Substitutions in a nanobody designed against a YolD-like family protein

Target, a YolD-like family protein from Bacillaceae: MIRDRGLKKWKGFFMPEHISMLNKCYVDGKKLKKPVIDEQEFEEIGVIVMESLNYLVQIKLTVWQEGYFKYHSGVVSKVDQLMKYILLEIEGRNERIMIGNITGAERI

Starting nanobody (VHH), numbered sequentially rather than by an antibody scheme: QLQLQESGPGLVKPSETLSLTCTVSGGSVSDGRYAWGWIRQPPGKGLEWIGHINYLGYTKYNPSLENRVTISVDTSKNQFSLKLSSVTAADTAVYYCARIRFGWFGGVEIDYRGQGTLVTVSS

Folding the sequences together gives this model.
Amino acid sequence: MIRDRGLKKWKGFFMPEHISMLNKCYVDGKKLKKPVIDEQEFEEIGVIVMESLNYLVQIKLTVWQEGYFKYHSGVVSKVDQLMKYILLEIEGRNERIMIGNITGAERI
Amino acid sequence: QLQLQESGPGLVKPSETLSLTCTVSGGSVSDGRYAWGWIRQPPGKGLEWIGHINYLGYTKYNPSLENRVTISVDTSKNQFSLKLSSVTAADTAVYYCARIRFGWFGGVEIDYRGQGTLVTVSS
């Protein structure tokens, strides 16, 4: 009786269309649900962000963007309370990041 | 509960170094949610920030004072301190130590401070 039904064989499809479809699958497979962070996690992120703003230390932010996590490292140059965003200075340029999209922070 | 108590000389001669210590009880200077700061109020004037330090030893000073000020933390004694060098009569003020919580939507927000200690700079 044969118990192997051939799903292992899909790795052998390296034709151009399968390579393109595989690349799309990896991109789609990296789409994640936006994590829900609790109030304590949110405040902890805020401490690290404000340390960067006040002390000019470099930090790494995890940012939810368009179905993916992106990582940005830099020094916080502004926190805008009314518009709910920060500016992160990365190699002399400011990246605008919405506070609601920041899901993690760590000191470098 | 958390208490902050300033200590140090109340009289300092011009050109010398003003030195104050803040003793923290009911809390820890190593608590990463907070920074530890010094503020002062000269007679007849408003409050002026001097600077603050966090548990990692990072400092931020008022630019008008930064070349004369040093803030340090001693975690073994649960204390932090202020040194202000080359004082003049303009440095006469009531000095307060403070615990500062960094919030997302605020600047430096004091949630506890000491009672204050008057330091007079006089010959």

All structures and effects of substitutions were predicted by computation, and none was measured.

Trial 1. Y55K in CDR2 and W104Y in CDR3 gave a poorer predicted binder than the starting design. One substitution exchanged an aromatic ring for a flexible, positively charged side chain, and the other an indole for a smaller phenol. Neither design was placed reliably on the target, so contacts could not explain the decrease.

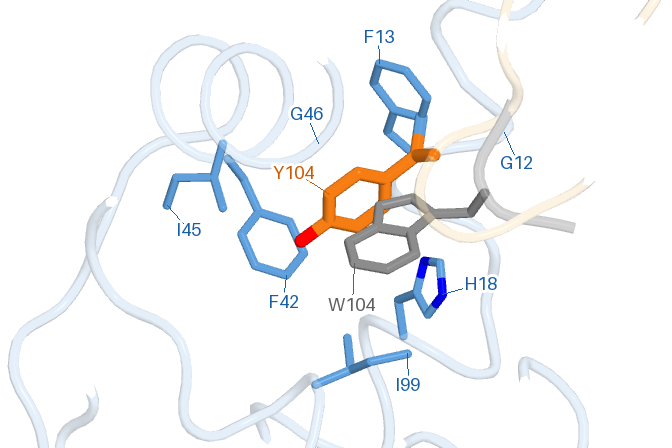
W104Y near target Phe42, Ile45, Gly46 and Ile99, with the earlier binder laid onto the new pose (old side chain gray, new one orange, target residues blue). Only one of the repeated predictions is pictured each time, with dashes for its possible hydrogen bonds; some don't hold up in repeat predictions, and the text doesn't count them.

Trial 2. With G32Y in CDR1 and I100V in CDR3, predicted affinity was essentially unchanged. Adding a ring at binder position 32 and removing a methyl group at position 100 left the binding mode uncertain, and the starting design was retained.

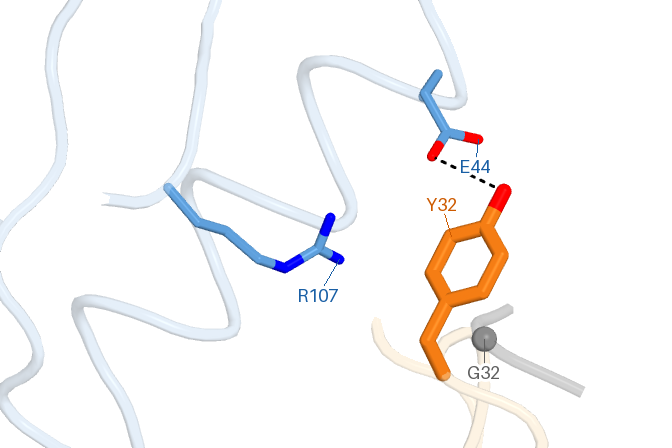
G32Y with target Glu44 and Arg107.

Trial 3. L56S in CDR2 and F102L in CDR3 left computed binding about level with that of the starting design. Both side chains became smaller, and the first became polar. The nanobody still had no well-defined position on the target, and the pair was not kept.

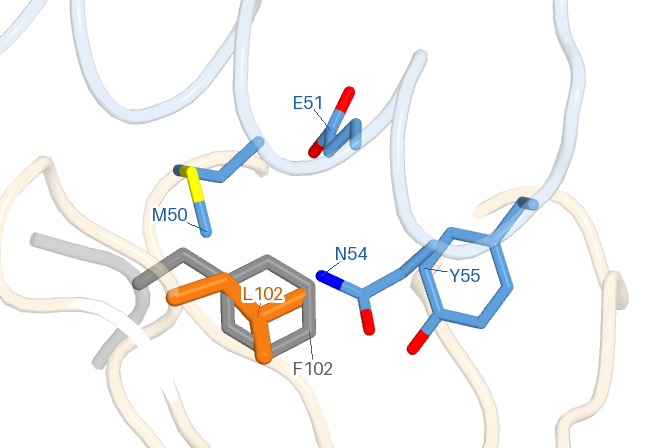
F102L near target Met50, Glu51, Asn54 and Tyr55, with the earlier binder laid onto the new pose.

Trial 4. L56R with F102L increased predicted affinity, giving the best design so far. A defined complex emerged, in which binder Arg56 hydrogen-bonded to the backbone of target Ile108 and binder Leu102 lay against target Glu51. Only position 56 differed from trial 3, so arginine made the difference in this background, perhaps because its long side chain reached partners that serine could not.

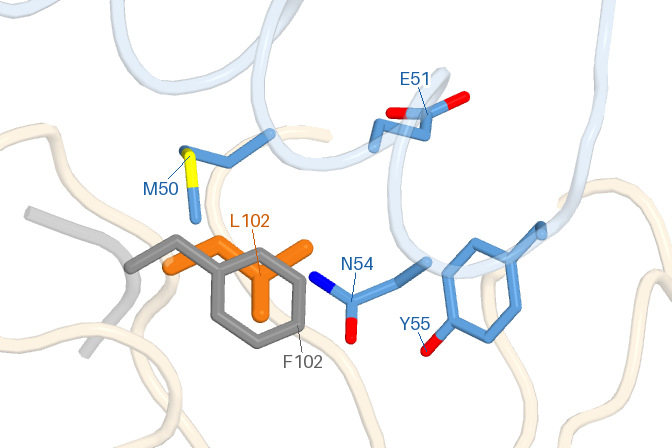
F102L with target Met50, Glu51, Asn54 and Tyr55.

Trial 5. R56S and L102F made the modelled interaction far weaker. Binder Arg56 had bonded to the target Ile108 backbone and binder Leu102 had rested on target Glu51; without them, no dependable complex was predicted. This agreed with a preference for arginine over serine, although the return to phenylalanine may also have mattered.

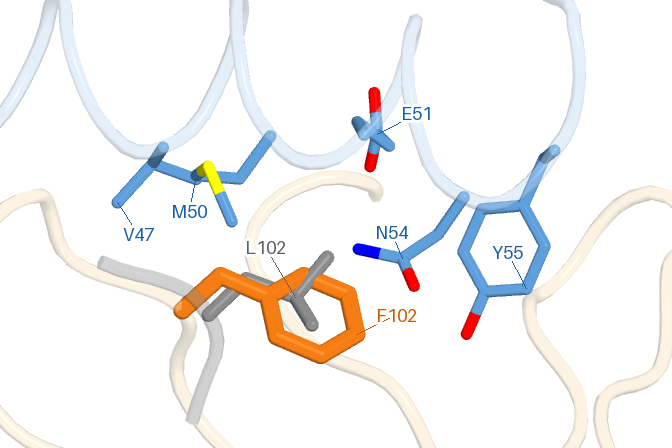
L102F with target Val47, Met50, Glu51, Asn54 and Tyr55.

Trial 6. Computed binding went down sharply with R56I and W104Y, and the nanobody's placement became uncertain. Binder Trp104 had nestled among target Phe42, Ile45, Gly46, Val49, Val79 and Ile99, with its side chain hydrogen-bonded to the Phe42 backbone and its own backbone to target Gln81. Tyrosine probably covered this nonpolar patch less fully, while isoleucine could not supply the hydrogen bond of binder Arg56. The two effects were not separated.

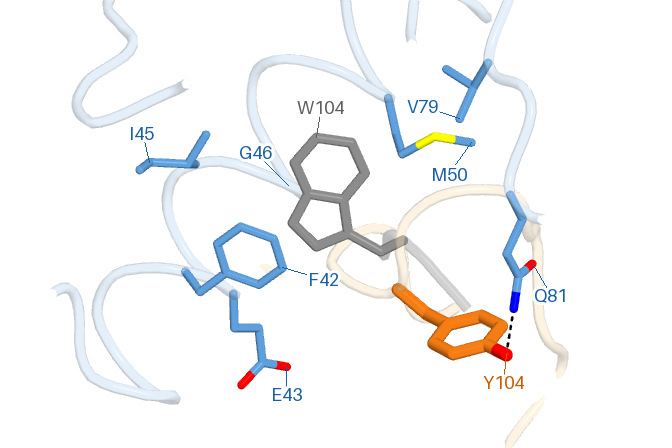
W104Y with target Phe42, Ile45, Gly46, Val79 and Gln81.

Trial 7. L102Q with W104K produced a much poorer predicted binder, with no reliable docking position. Binder Leu102 had contacted target Glu51, and binder Trp104 had covered the patch around target Ile45 and Val49. Both replacements were more polar, and burying a charged lysine among those hydrophobic residues would be expected to be costly.

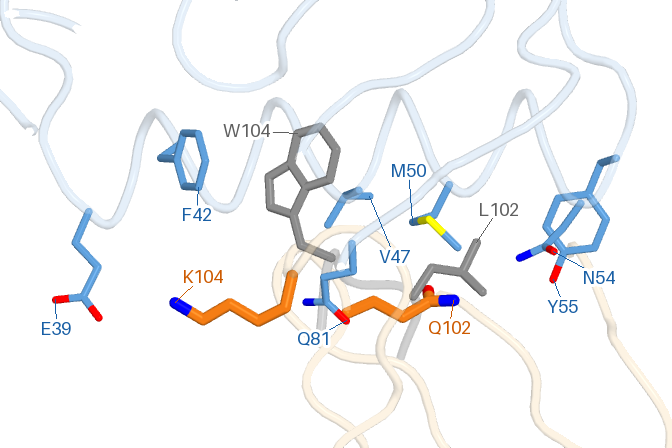
W104K and L102Q with target Phe42, Val47, Met50, Asn54 and Tyr55.

Trial 8. I110V in CDR3 made no appreciable difference to predicted affinity. Neither isoleucine nor valine was in consistent contact with the target, which probably explained why losing a methyl group mattered so little. The design from trial 4 remained the best design so far.

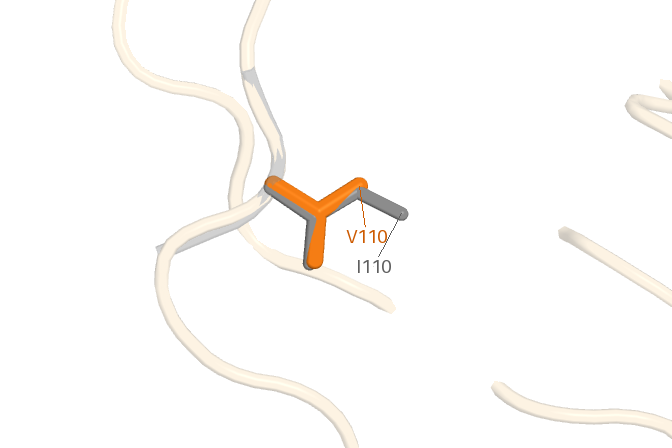
I110V, with the earlier binder laid onto the new pose and no target residue near enough to draw.

Trial 9. After K60S in CDR2 and F105I in CDR3, the modelled interaction was much weaker and its geometry uncertain. Binder Lys60 had hydrogen-bonded to target Asn54 and lain along target Asn54 and Tyr55, while binder Phe105 had met target Phe42. Serine lacked the reach of lysine, and isoleucine offered no aromatic face, so either loss could have been responsible.

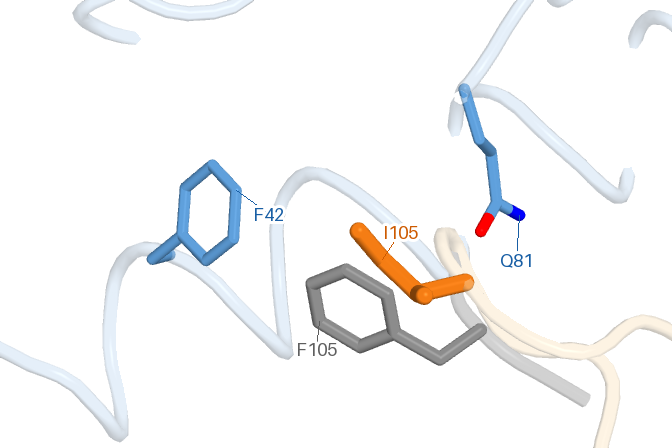
F105I near target Phe42 and Gln81, with the variant laid onto the earlier design's pose.

Trial 10. R101K and W104F, both in CDR3, greatly decreased predicted affinity. Binder Arg101 had formed a salt bridge with target Glu43, next to the patch occupied by binder Trp104. The substitutions preserved positive charge and aromatic character, respectively, yet the variant had no well-defined binding mode.

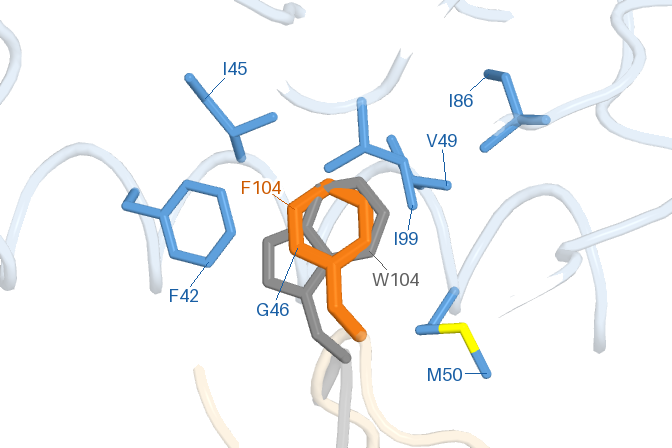
W104F with target Phe42, Ile45, Gly46, Val49, Met50 and Ile99.

Trial 11. W104F alone lowered computed binding and left the complex poorly defined. Phenylalanine lacked both the breadth of the indole and the NH that had bonded to the target Phe42 backbone, suggesting that aromatic character alone was insufficient. The decrease was smaller than in trial 10, which implied that lysine was also an imperfect replacement for binder Arg101.

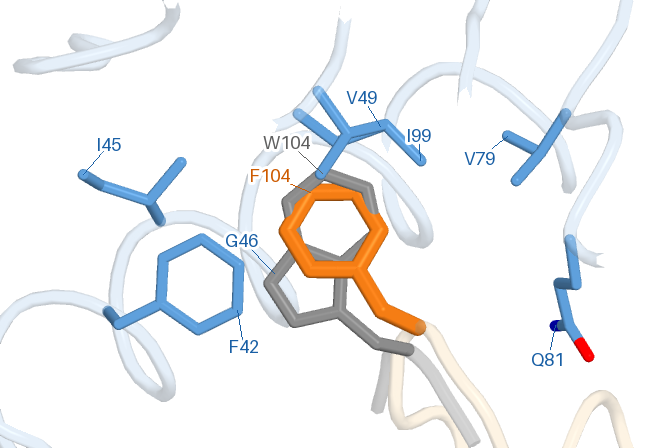
W104F with target Phe42, Ile45, Gly46, Val49, Val79 and Ile99.

Trial 12. G106S and E109D in CDR3 gave a better predicted binder, and both were carried forward. Binder Ser106 grazed target Met50 and Gln81, whereas glycine had made no lasting contact; neither acidic residue at position 109 engaged the target consistently. Such light contacts did not explain the gain. An effect on loop shape was possible, but neither substitution could be credited alone.

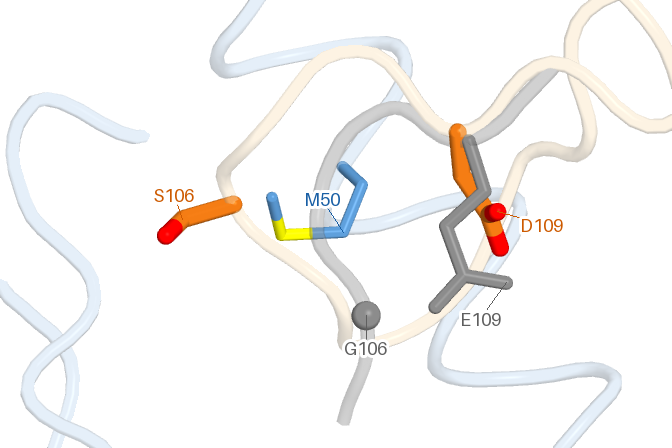
G106S and E109D with target Met50, the earlier binder laid onto the new pose.

Trial 13. Predicted affinity decreased with H52D and R56Y in CDR2. Binder Asp52 kept a hydrogen bond to target Tyr55 but lost histidine's packing against target Asn54 and Tyr55. Binder Tyr56 packed and hydrogen-bonded with target Arg107, removing a close approach of positive charges, but gave up arginine's salt bridge to target Glu51 and its bond to the target Ile108 backbone. The nanobody also shifted, and binder Lys60 lost its hydrogen bond to target Asn54. Together, the losses apparently outweighed the new contacts.

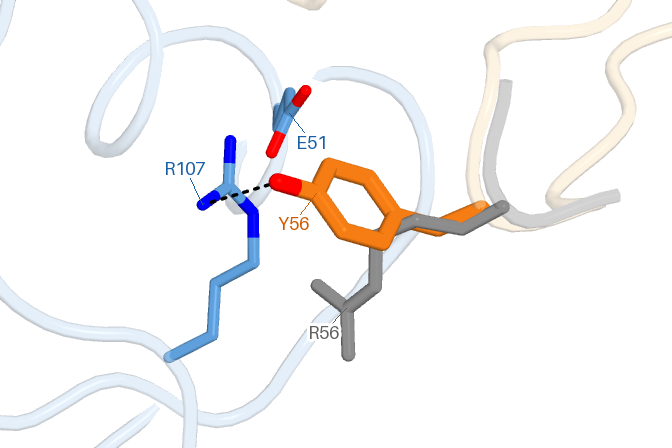
R56Y near target Glu51 and Arg107, with the earlier binder laid onto the new pose.

Trial 14. G32D and A35Y in CDR1 weakened the modelled interaction severely, leaving no trustworthy placement. Binder Gly32 had only brushed target Val47 and Arg107, as binder Ala35 had target Tyr55. Aspartate may have disturbed a backbone shape suited to glycine, or the rigid tyrosine ring may have crowded the interface.

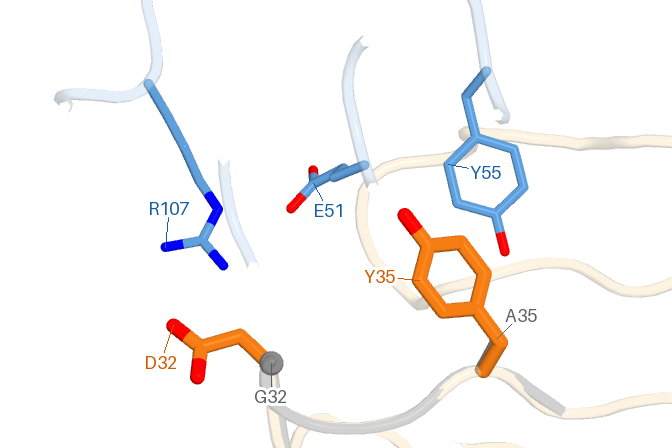
G32D and A35Y near target Glu51, Tyr55 and Arg107, with the variant laid onto the earlier design's pose.

Trial 15. With G103S and I110V in CDR3, computed binding went up, and the variant became the best design so far. Binder Gly103 had lightly touched target Gly46, Val47 and Met50, whereas serine skimmed target Met50 and Gln81; position 110 still made no consistent contact. Binder Trp104 gained packing against target Met50, and binder Arg101 recovered its salt bridge to target Glu43. However, binder Arg56 lost its bond to target Ile108, and binder Lys60 its contacts with target Asn54. Since I110V alone had been neutral in an earlier background, G103S was the likelier cause, perhaps through adjustment of the loop.

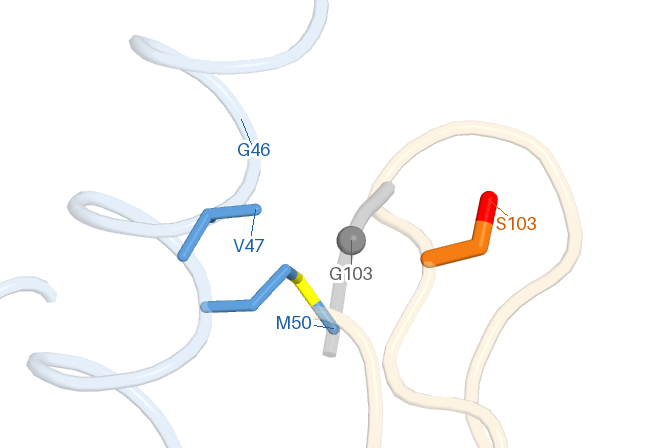
G103S with target Gly46, Val47 and Met50.

Trial 16. N54V in CDR2 and W104Q yielded a far poorer predicted binder whose position on the target was unresolved. Binder Asn54 had hydrogen-bonded to target Glu51 and leaned on target Tyr55, and a valine side chain could not form that bond. Glutamine, smaller and more polar than tryptophan, was probably ill suited to the patch formed by target Phe42, Ile45, Gly46, Val49, Met50 and Ile99.

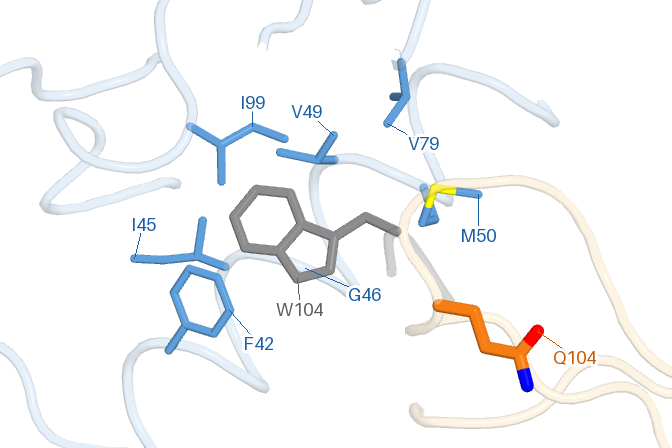
W104Q with target Phe42, Ile45, Gly46, Val49, Met50 and Ile99.

Trial 17. W104I and F105P caused a large decrease in predicted affinity, and no clear binding mode remained. The pair removed both aromatic side chains that had contacted target Phe42. Isoleucine, although hydrophobic, was probably too small to replace the indole, and proline may also have distorted CDR3.

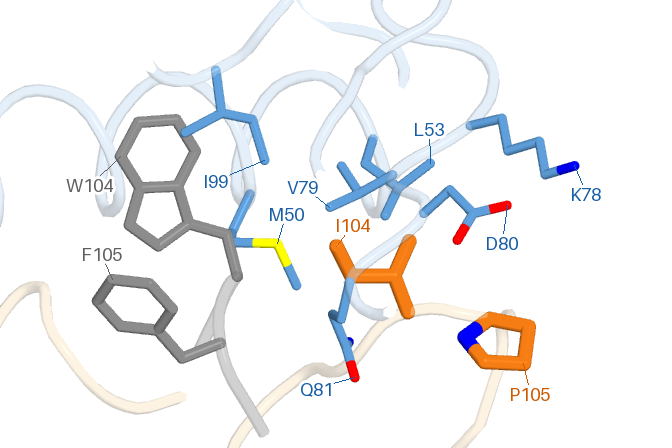
W104I and F105P near target Met50, Val79, Gln81 and Ile99, with the variant laid onto the earlier design's pose.

Trial 18. A35Q in CDR1 strengthened the modelled interaction and was kept. Where alanine had scarcely reached target Tyr55, binder Gln35 packed against it and hydrogen-bonded to target Glu51, suggesting that a longer, flexible polar side chain suited the gap. The binder Gly32 backbone gained a hydrogen bond to target Arg107, and binder His52 and Asn54 gained packing against target Asn54 and Glu51, respectively. Binder Arg56 lost its salt bridge to target Glu51.

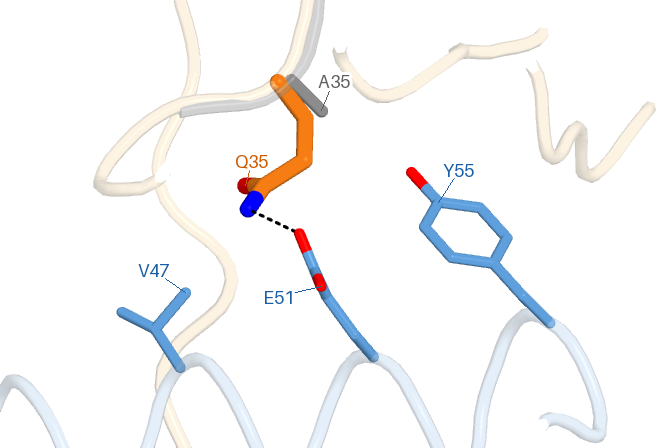
A35Q near target Val47, Glu51 and Tyr55, with the earlier binder laid onto the new pose.

The best design overall came from trial 18 and carried A35Q, L56R, F102L, G103S, G106S, E109D and I110V. It was a far better predicted binder than the starting design, although its interface was modelled with only moderate confidence.

Final sequence: QLQLQESGPGLVKPSETLSLTCTVSGGSVSDGRYQWGWIRQPPGKGLEWIGHINYRGYTKYNPSLENRVTISVDTSKNQFSLKLSSVTAADTAVYYCARIRLSWFSGVDVDYRGQGTLVTVSS

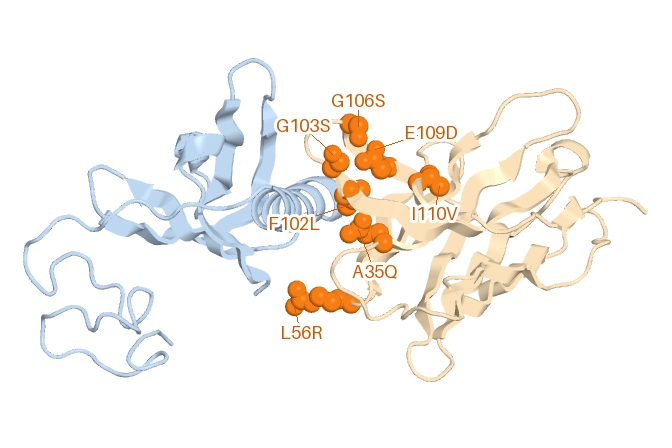
The final complex, with the target pale blue, the binder pale orange and side chains that differ from the start as orange spheres.

The predictions favored a large aromatic side chain on the target's nonpolar patch. Binder Trp104 covered target Phe42, Ile45, Gly46, Val49, Met50, Ile99 and Ile102, while binder Phe105 met target Phe42 and Gln81. Every variant lacking Trp104 was a poorer predicted binder, although only phenylalanine was tested alone. Arginine appeared preferable to lysine at binder position 101, where it finally rested on target Val47.

Around target Glu51, Asn54 and Tyr55, the predictions favored side chains that combined packing with hydrogen bonding: binder Gln35, His52, Asn54 and Lys60, supported by packing from binder Tyr58 and Leu102. Arginine was the favored residue at binder position 56, reaching the target Ile108 backbone despite the nearby positive charge of target Arg107. Small serines at binder positions 103 and 106 accompanied gains in computed binding. The changes to avoid, on evidence mostly from paired substitutions, were shrinking the CDR3 aromatics, removing the polar contacts of CDR2, and combining aspartate at binder position 32 with tyrosine at 35.